The target is a C-type lectin domain-containing protein from the frog Xenopus tropicalis, and the sequence shown may be only one domain of it. C-type lectin folds are best known for recognizing sugars, often with the help of calcium.

Target sequence: MKSIKQDILQTIQKEIRQCDSGWKSFDGSCYYIVTTMKNWTEARGFCKSMNSDLVIIKSAREQKFLESLTDKSYFWIGLKRDKDDKKVWRWVDGTLHNLSDGFWYEDEPNNKYGTEDCVLLWKEEKWNDDDCIDQYKAICEK

What does a binder meet on this surface? Mostly negative charge. The target's loop residues E106, D107, E108 and E116 lie near the strand residues D129, D130 and D131. Set among them are aromatic side chains, Y74, Y105, Y113, W122 and Y136, and a few lysines, notably K72 and K112.

The starting binder is a small protein of 84 residues, and it is the first "current lead".

Starting binder sequence: MEAKFRELDDLRDGLRELLREGVFDDSERGRLRRVIARIDEFRDAVAAGTAGSEDEVRDQLEYAVVGAAFWLRKMRRYLARARQ

Co-folded model of the target and the binder:
Amino acid sequence: MKSIKQDILQTIQKEIRQCDSGWKSFDGSCYYIVTTMKNWTEARGFCKSMNSDLVIIKSAREQKFLESLTDKSYFWIGLKRDKDDKKVWRWVDGTLHNLSDGFWYEDEPNNKYGTEDCVLLWKEEKWNDDDCIDQYKAICEK
Amino acid sequence: MEAKFRELDDLRDGLRELLREGVFDDSERGRLRRVIARIDEFRDAVAAGTAGSEDEVRDQLEYAVVGAAFWLRKMRRYLARARQ
Repeated sequence: MKSIKQDILQTIQKEIRQCDSGWKSFDGSCYYIVTTMKNWTEARGFCKSMNSDLVIIKSAREQKFLESLTDKSYFWIGLKRDKDDKKVWRWVDGTLHNLSDGFWYEDEPNNKYGTEDCVLLWKEEKWNDDDCIDQYKAICEK
Repeated sequence: MEAKFRELDDLRDGLRELLREGVFDDSERGRLRRVIARIDEFRDAVAAGTAGSEDEVRDQLEYAVVGAAFWLRKMRRYLARARQ
């Protein structure tokens, strides 16, 4: 009885973690929506200036939570094509991304033209890749 | 909302024209067909009254316009590079 209640309370506390003003809490992390349009590198730099980085999406729950925070636009996330191996995708923390684990739009990513190197979050569990120089909103995580 | 429907229809027409251009491979044509089909499905649902409340239709329309514009720009970029 006590152990179960303690576990429930700890789970609730983790899920409602207190975050800095302007940040949203979910499952032990804090998220910030960058509403100004930036290319991927600029967006990452902005996140870094707030002691964070572009979001890493690890689960369907996290994906759906992020979708609930976003408006009707595309958002940069912390996933980028590896500069040394174009078949490999890597998160901003350096870990490899397994394409089968992602929330890719049908038939994404497309490697044909070699210029779509950064990843965008879209609604309904759909990721897309696009040229890292294009300007979009972004999501930071700390 | 009427202006946004016109914008969506214009974007769909642009996507249809790209599909007719014939310079894309089968995978690219498949992508264009699926994007167009999702727009068609939405428009059919609106016409049939099965797309939900006015607020839900407005939300879906705004998403549809943003998505259609994204794909039109992306596929035009592919076309330009293929001609290079």

Its second and third helices do most of the work. Arginines and a lysine face the target's acids, D59 and E62 face the target's K72, E28 faces K112, and a row of aromatics on helix 3 lies against the target's own rings. Every structure and every outcome below comes from computation on modelled complexes; none has been measured in a laboratory.

## K74M/Y78A

What happens if two neighbors on helix 3 become plain hydrophobic side chains, with the swaps K74M and Y78A made together? The variant is predicted to bind much more weakly, so the current lead stays. In the lead, the binder's K74 forms salt bridges with the target's E108, E116 and D129 and hydrogen bonds at N128 and the backbone of D129. Y78 packs against Y113 and E116 and hydrogen-bonds to E116. The model cannot place the variant reliably, so its new contacts can't be read. A likely reason is that methionine carries no charge to answer the acids and alanine has no ring, though the pair can't be split into separate effects.

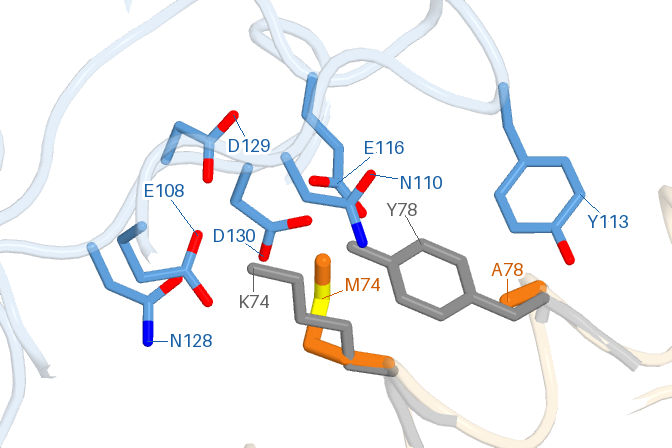
K74M/Y78A, with the variant laid onto the earlier design's pose: old side chains in gray, new ones in orange, and target residues E108, N110, Y113, E116, N128, D129 and D130 in blue. The close-ups each come from a single predicted structure, whose polar contacts are dashed; the description keeps to bonds found in a majority of the models.

## V35L

What does one extra carbon do on helix 2, in the swap V35L? This variant ranks better and becomes the current lead, so L35 is carried forward. The contacts offer little explanation. V35 only just reaches the target's Y105, and L35 makes no lasting contact with the target at all. The gain is best recorded without a cause.

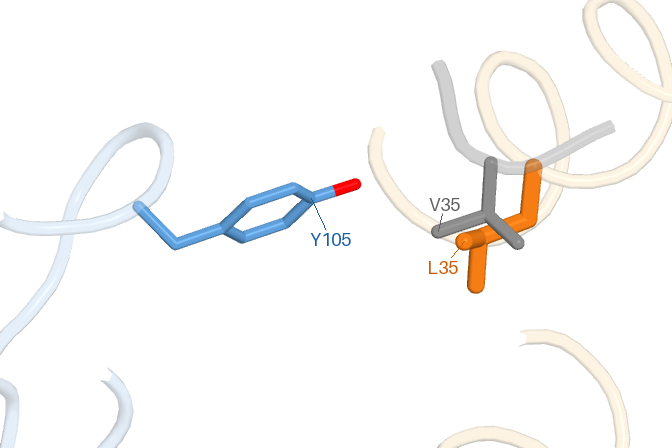
V35L, shown beside target residue Y105.

## Y63F/R81L

Now take two positions far apart on helix 3. What if Y63 loses its hydroxyl and R81 loses its charge, as Y63F/R81L? The variant is predicted to stabilize the complex by a large margin, and both swaps pass into the current lead. Y63 packs on the target's K72 and W122; F63 keeps both and adds K123 and E124. R81 packs on Y113 and T115, hydrogen-bonds to T115 and pairs with D131. L81 keeps only the packing. Nearby, the binder's R77 gains a hydrogen bond to T115 and a salt bridge with D117, while losing one with D134. Perhaps greasier side chains suit the ring and hydrocarbon surfaces here, but the two swaps were made together and neither can claim the gain.

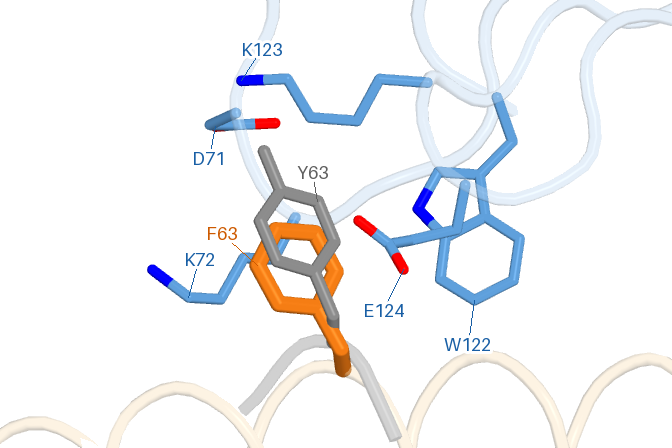
The Y63F swap, with target residues D71, K72, W122, K123 and E124.

## R77Q

Does R77 need its charge, or will a polar side chain do, as in R77Q? By the model, this variant is far less likely to bind, and the current lead is kept. In the lead, R77 sits on helix 3 amid the target's acids, with salt bridges to D117, D130 and D131, packing on D131 and a hydrogen bond to T115. Glutamine's position in the complex is too uncertain to interpret. The probable reason is simple: glutamine can hydrogen-bond, but it is neutral and cannot form a salt bridge with any of those aspartates.

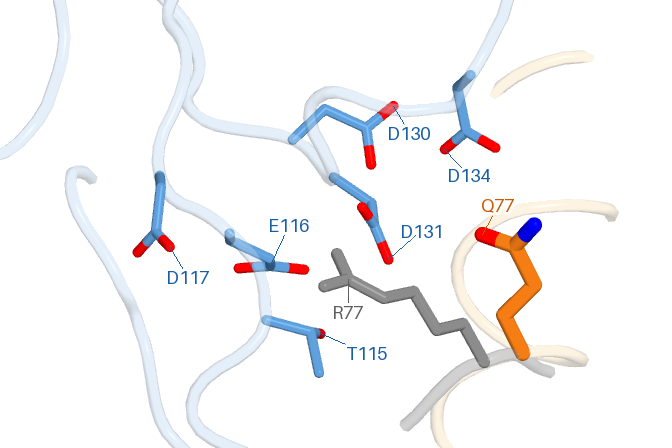
R77Q, with target residues T115, E116, D117, D130, D131 and D134.

## Y78L

Y78 appeared earlier with a partner. What does it do alone, when the swap is Y78L? The change is predicted to be severely damaging, and the lead does not move. The binder's Y78 now packs on the target's N110 and Y113; L78 holds on to Y113 but loses N110. Around it, K74 loses its hydrogen bond to N128, and R77 trades its contacts with T115 and D117 for a salt bridge with D134. Leucine is hydrophobic but has no aromatic ring, which suggests that grease alone is not enough at this spot.

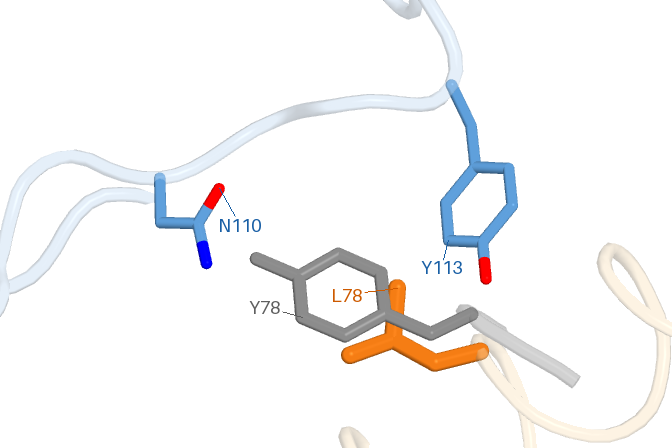
Y78L, with target residues N110 and Y113.

## W71V/A82F

Suppose bulk is removed at one point on helix 3 and added at another, as W71V/A82F. Is that a fair trade? The variant ranks far worse, and the current lead survives. W71 packs on the target's Y105, E108 and N128 and hydrogen-bonds to E125, while A82 rests against Y113. Neither new side chain can be located with confidence. Valine is much smaller than tryptophan and can't form that side-chain hydrogen bond, which may account for part of the loss; the share owed to A82F remains unknown.

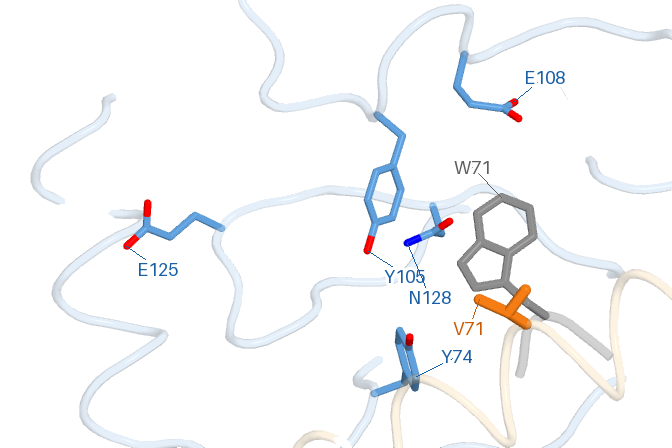
The W71V swap, with target residues Y74, Y105, E108, E125 and N128.

## R38V/A82Q

What if helix 2 gives up an arginine while A82 becomes polar, in R38V/A82Q? The pair is predicted to destabilize the complex strongly, so neither swap is kept. R38 hydrogen-bonds to the target's Y105 and forms a salt bridge with E125; A82 packs on Y113. The variant's arrangement at the interface is unresolved. Valine cannot replace a charged partner for E125, a plausible contributor, but A82Q changed too, and the result doesn't separate them.

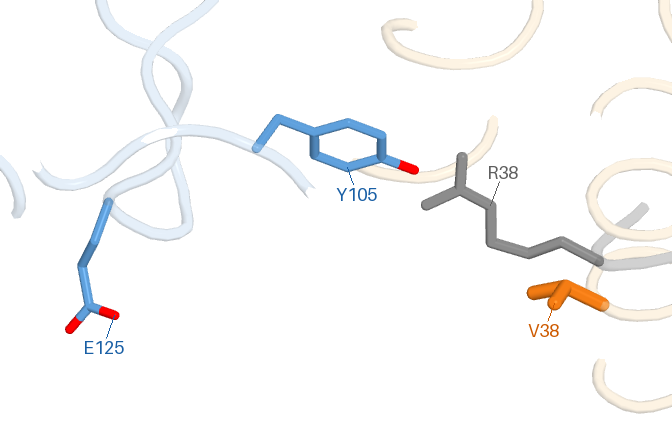
The R38V swap, with target residues Y105 and E125.

## R31F/R34K

Helix 2 has two more arginines facing the acidic loop. What if one becomes aromatic and the other a lysine, as R31F/R34K? This variant is predicted to bind much more weakly, and the lead remains. R31 packs on the target's Y105, hydrogen-bonds to the backbone of E106 and pairs with E108. F31 instead packs on D107, E108 and P109. R34 forms salt bridges with both E106 and D107, whereas K34 keeps only the one with D107. Phenylalanine puts an uncharged ring beside acids, a likely poor match, yet this test can't say which swap costs more.

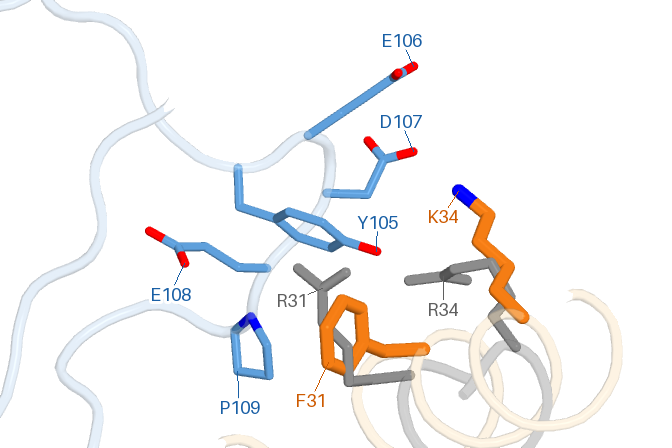
R31F/R34K, with target residues Y105, E106, D107, E108 and P109.

## F70I/Y78K

Can helix 3 manage with fewer rings, if F70 turns aliphatic and Y78 turns positive, as F70I/Y78K? By the model the variant is far less likely to bind, and the current lead carries on. F70 packs on the target's Y74, L120, N128, D130 and Y136, while Y78 packs on N110 and Y113. No dependable placement emerges for either replacement. Both swaps remove an aromatic ring from a surface rich in rings, which fits the drop, though their effects are entangled.

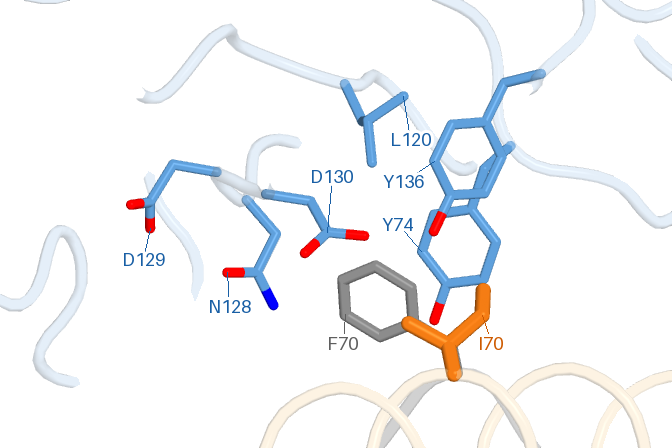
The F70I swap, with the variant laid onto the earlier design's pose and target residues Y74, L120, N128, D129, D130 and Y136 drawn.

## W71Y

What if W71 stays aromatic but shrinks, with W71Y as the only swap? It is predicted to be highly damaging, and W71 stays in the lead. The tryptophan's packing on the target's Y105, E108 and N128 and its hydrogen bond to E125 are gone, and Y71 finds no lasting contact of its own. The disturbance spreads: R31 loses its hydrogen bond to the backbone of E106, and R38 its salt bridge with E125. Being aromatic seems insufficient here; the tryptophan's greater size probably matters.

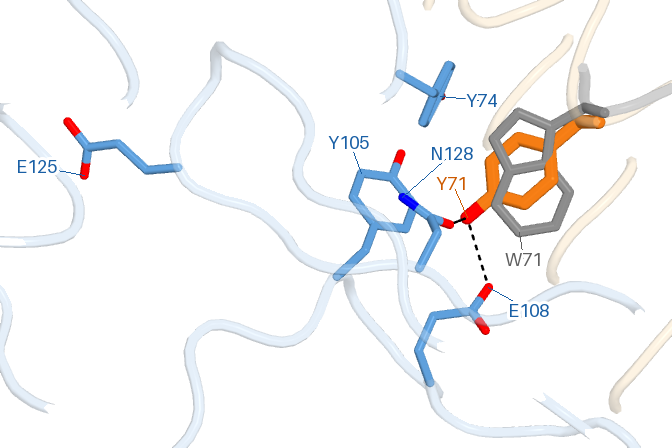
W71Y, with target residues Y74, Y105, E108, E125 and N128.

## R34H/F70V

Consider a charge position and a packing position together: R34H/F70V. How does the complex take it? It ranks far worse, and the lead is unchanged. R34 supplies salt bridges to the target's E106 and D107; F70 fills a patch formed by Y74, L120, N128, D130 and Y136. The modelled variant is too unsettled for its contacts to be trusted. Histidine is a less dependable positive charge than arginine, and valine is smaller than phenylalanine and has no ring. Either could contribute, in proportions this variant can't reveal.

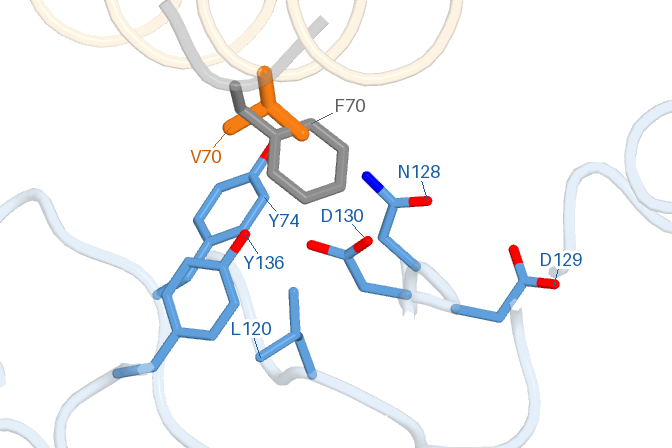
The F70V swap, with target residues Y74, L120, N128, D129, D130 and Y136.

## E28D/Y78R

With so many acids nearby, would an arginine suit position 78, while E28 is shortened, as E28D/Y78R? The variant is predicted to destabilize the complex by a wide margin, and the lead holds. R78 does reach new partners, forming salt bridges with the target's E108 and E116 while still packing on Y113, but contact with N110 is lost. D28 keeps its salt bridge with K112 and hydrogen bond to Y113, without the packing on K112. Elsewhere, R38 loses its salt bridge with E125. New charge pairs evidently don't rescue the variant, perhaps because the tyrosine's ring is missing, although E28D may also weigh on the result.

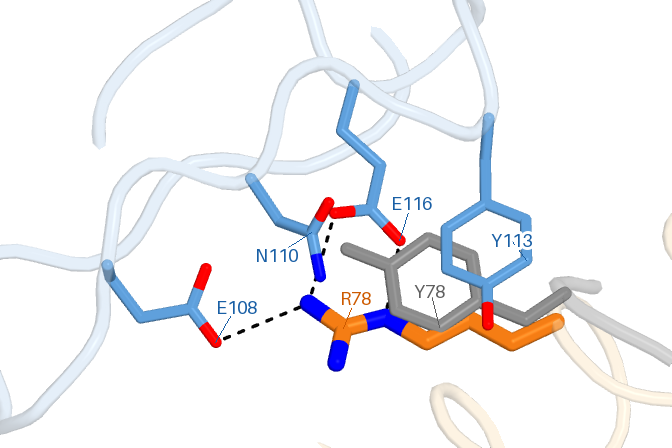
The Y78R swap, with target residues E108, N110, Y113 and E116.

## R38N/W71R

What if the positive charge moves, leaving helix 2 and arriving on helix 3, as R38N/W71R? The variant ranks far worse, and neither swap is adopted. R38's hydrogen bond to the target's Y105 and its salt bridge with E125 vanish, and N38 touches nothing consistently. R71 forms a salt bridge with E108 and a hydrogen bond to N128, but W71's packing on Y105 is lost. Polar contacts may be a poor substitute for a large aromatic surface, with the loss at R38 mixed into the same outcome.

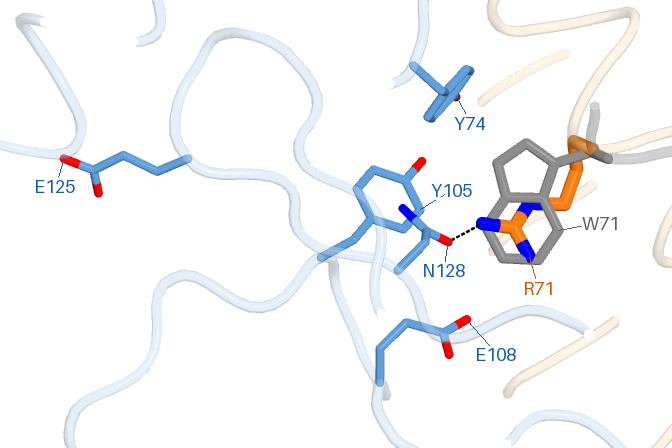
The W71R swap, with target residues Y74, Y105, E108, E125 and N128.

## R34K

Is lysine as good as arginine at position 34 when R34K is the only swap? It is predicted to bind much more weakly, and R34 stays. The binder's R34 pairs with both E106 and D107 of the target; K34 keeps E106 alone. Since the charge is unchanged, the difference probably lies in arginine's broader charged group, which can engage two acids at once.

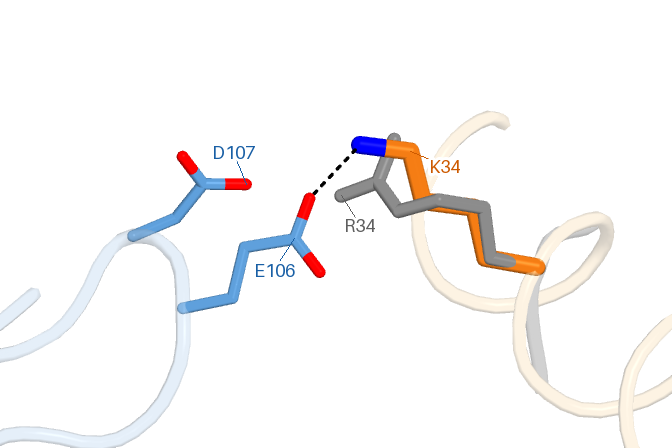
R34K, with target residues E106 and D107.

## F70K/A82R

What do two positive charges bring to helix 3, as F70K/A82R? The pair is predicted to be severely damaging, and the current lead stands. F70 packs on the target's Y74, L120, N128, D130 and Y136, and A82 on Y113. The new lysine and arginine have no trustworthy position in the model. Acids are close by, but a lysine lacks the ring that lies against Y74, L120 and Y136, a reasonable partial explanation. A82R's own effect stays hidden.

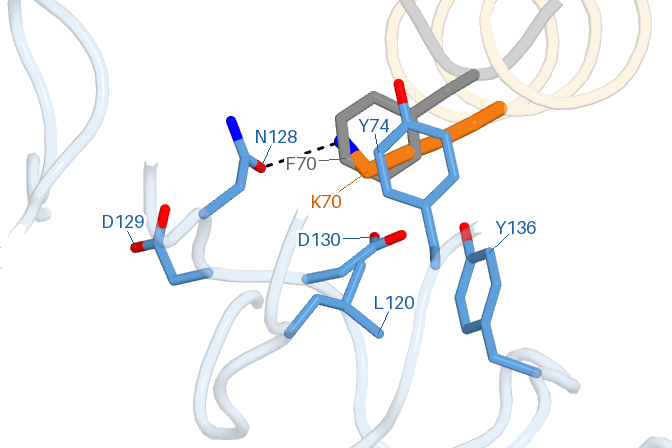
The F70K swap, with target residues Y74, L120, N128, D129, D130 and Y136.

## E41A/E56D

Finally, what about two acids away from the contact surface, changed as E41A/E56D? The variant is more likely to bind, by the model, and both swaps join the lead. Neither the old side chains nor the new ones keep a steady contact with the target, so the interface doesn't explain the gain, and it can't be assigned to either swap.

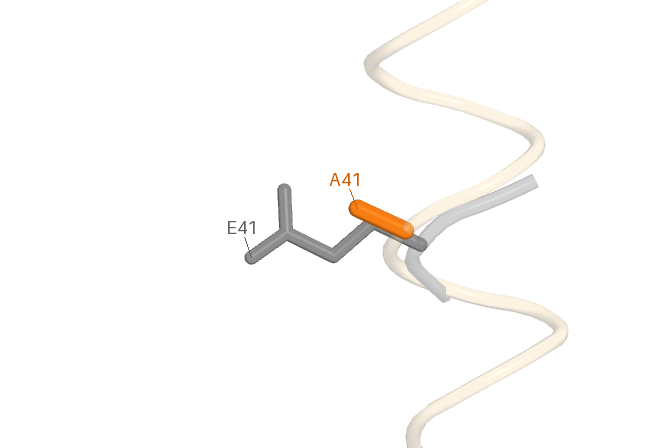
E41A on helix 2, with no target residue close enough to be drawn.

## The final design and its lessons

The last lead is the overall best. It carries V35L, Y63F, R81L, E41A and E56D, and it ranks far better than the starting design.

Final binder sequence: MEAKFRELDDLRDGLRELLREGVFDDSERGRLRRLIARIDAFRDAVAAGTAGSEDDVRDQLEFAVVGAAFWLRKMRRYLALARQ

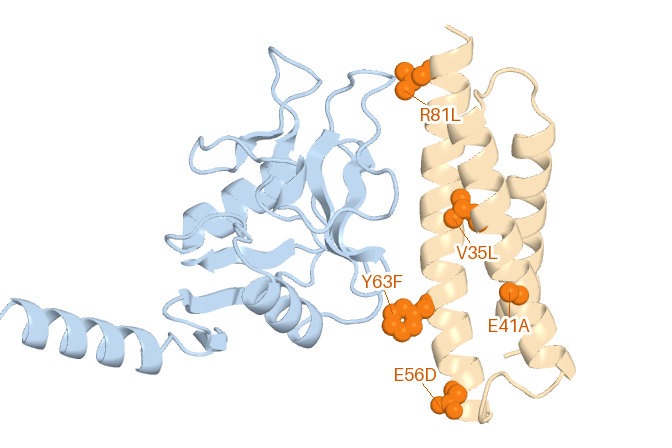
The whole final complex, with the target in pale blue, the binder in pale orange, and the side chains that differ from the start as orange spheres.

What, then, does this target want from a binder? The predictions favor positive charge facing its acids. R77 and R34 have the clearest support, since each fails when changed alone; at R34 even lysine falls short. R31, R38 and K74 make similar contacts and are worth keeping, but they were only ever changed alongside other residues.

Between those charges, the predictions favor large aromatics. W71 should stay tryptophan: tyrosine alone is damaging, and the valine and arginine variants also fail. Y78 should stay tyrosine, since leucine alone is damaging and variants with alanine, lysine or arginine do no better. F70 looks like a third such position, with the doubt that each of its swaps had a partner.

At the edges, F63 and L81 belong to a strongly favored pair, so hydrophobic packing is a sensible choice there. The acids D59, E62 and E28 match the target's K72 and K112. A82 is best left small for now, though no variant tests it alone.

What should a designer avoid? Neutralizing the arginines that face acids, shrinking the central aromatics, or assuming that an extra positive charge can replace a ring just because acids are near. And V35L and E41A/E56D are reminders that a predicted gain can come without a contact to explain it.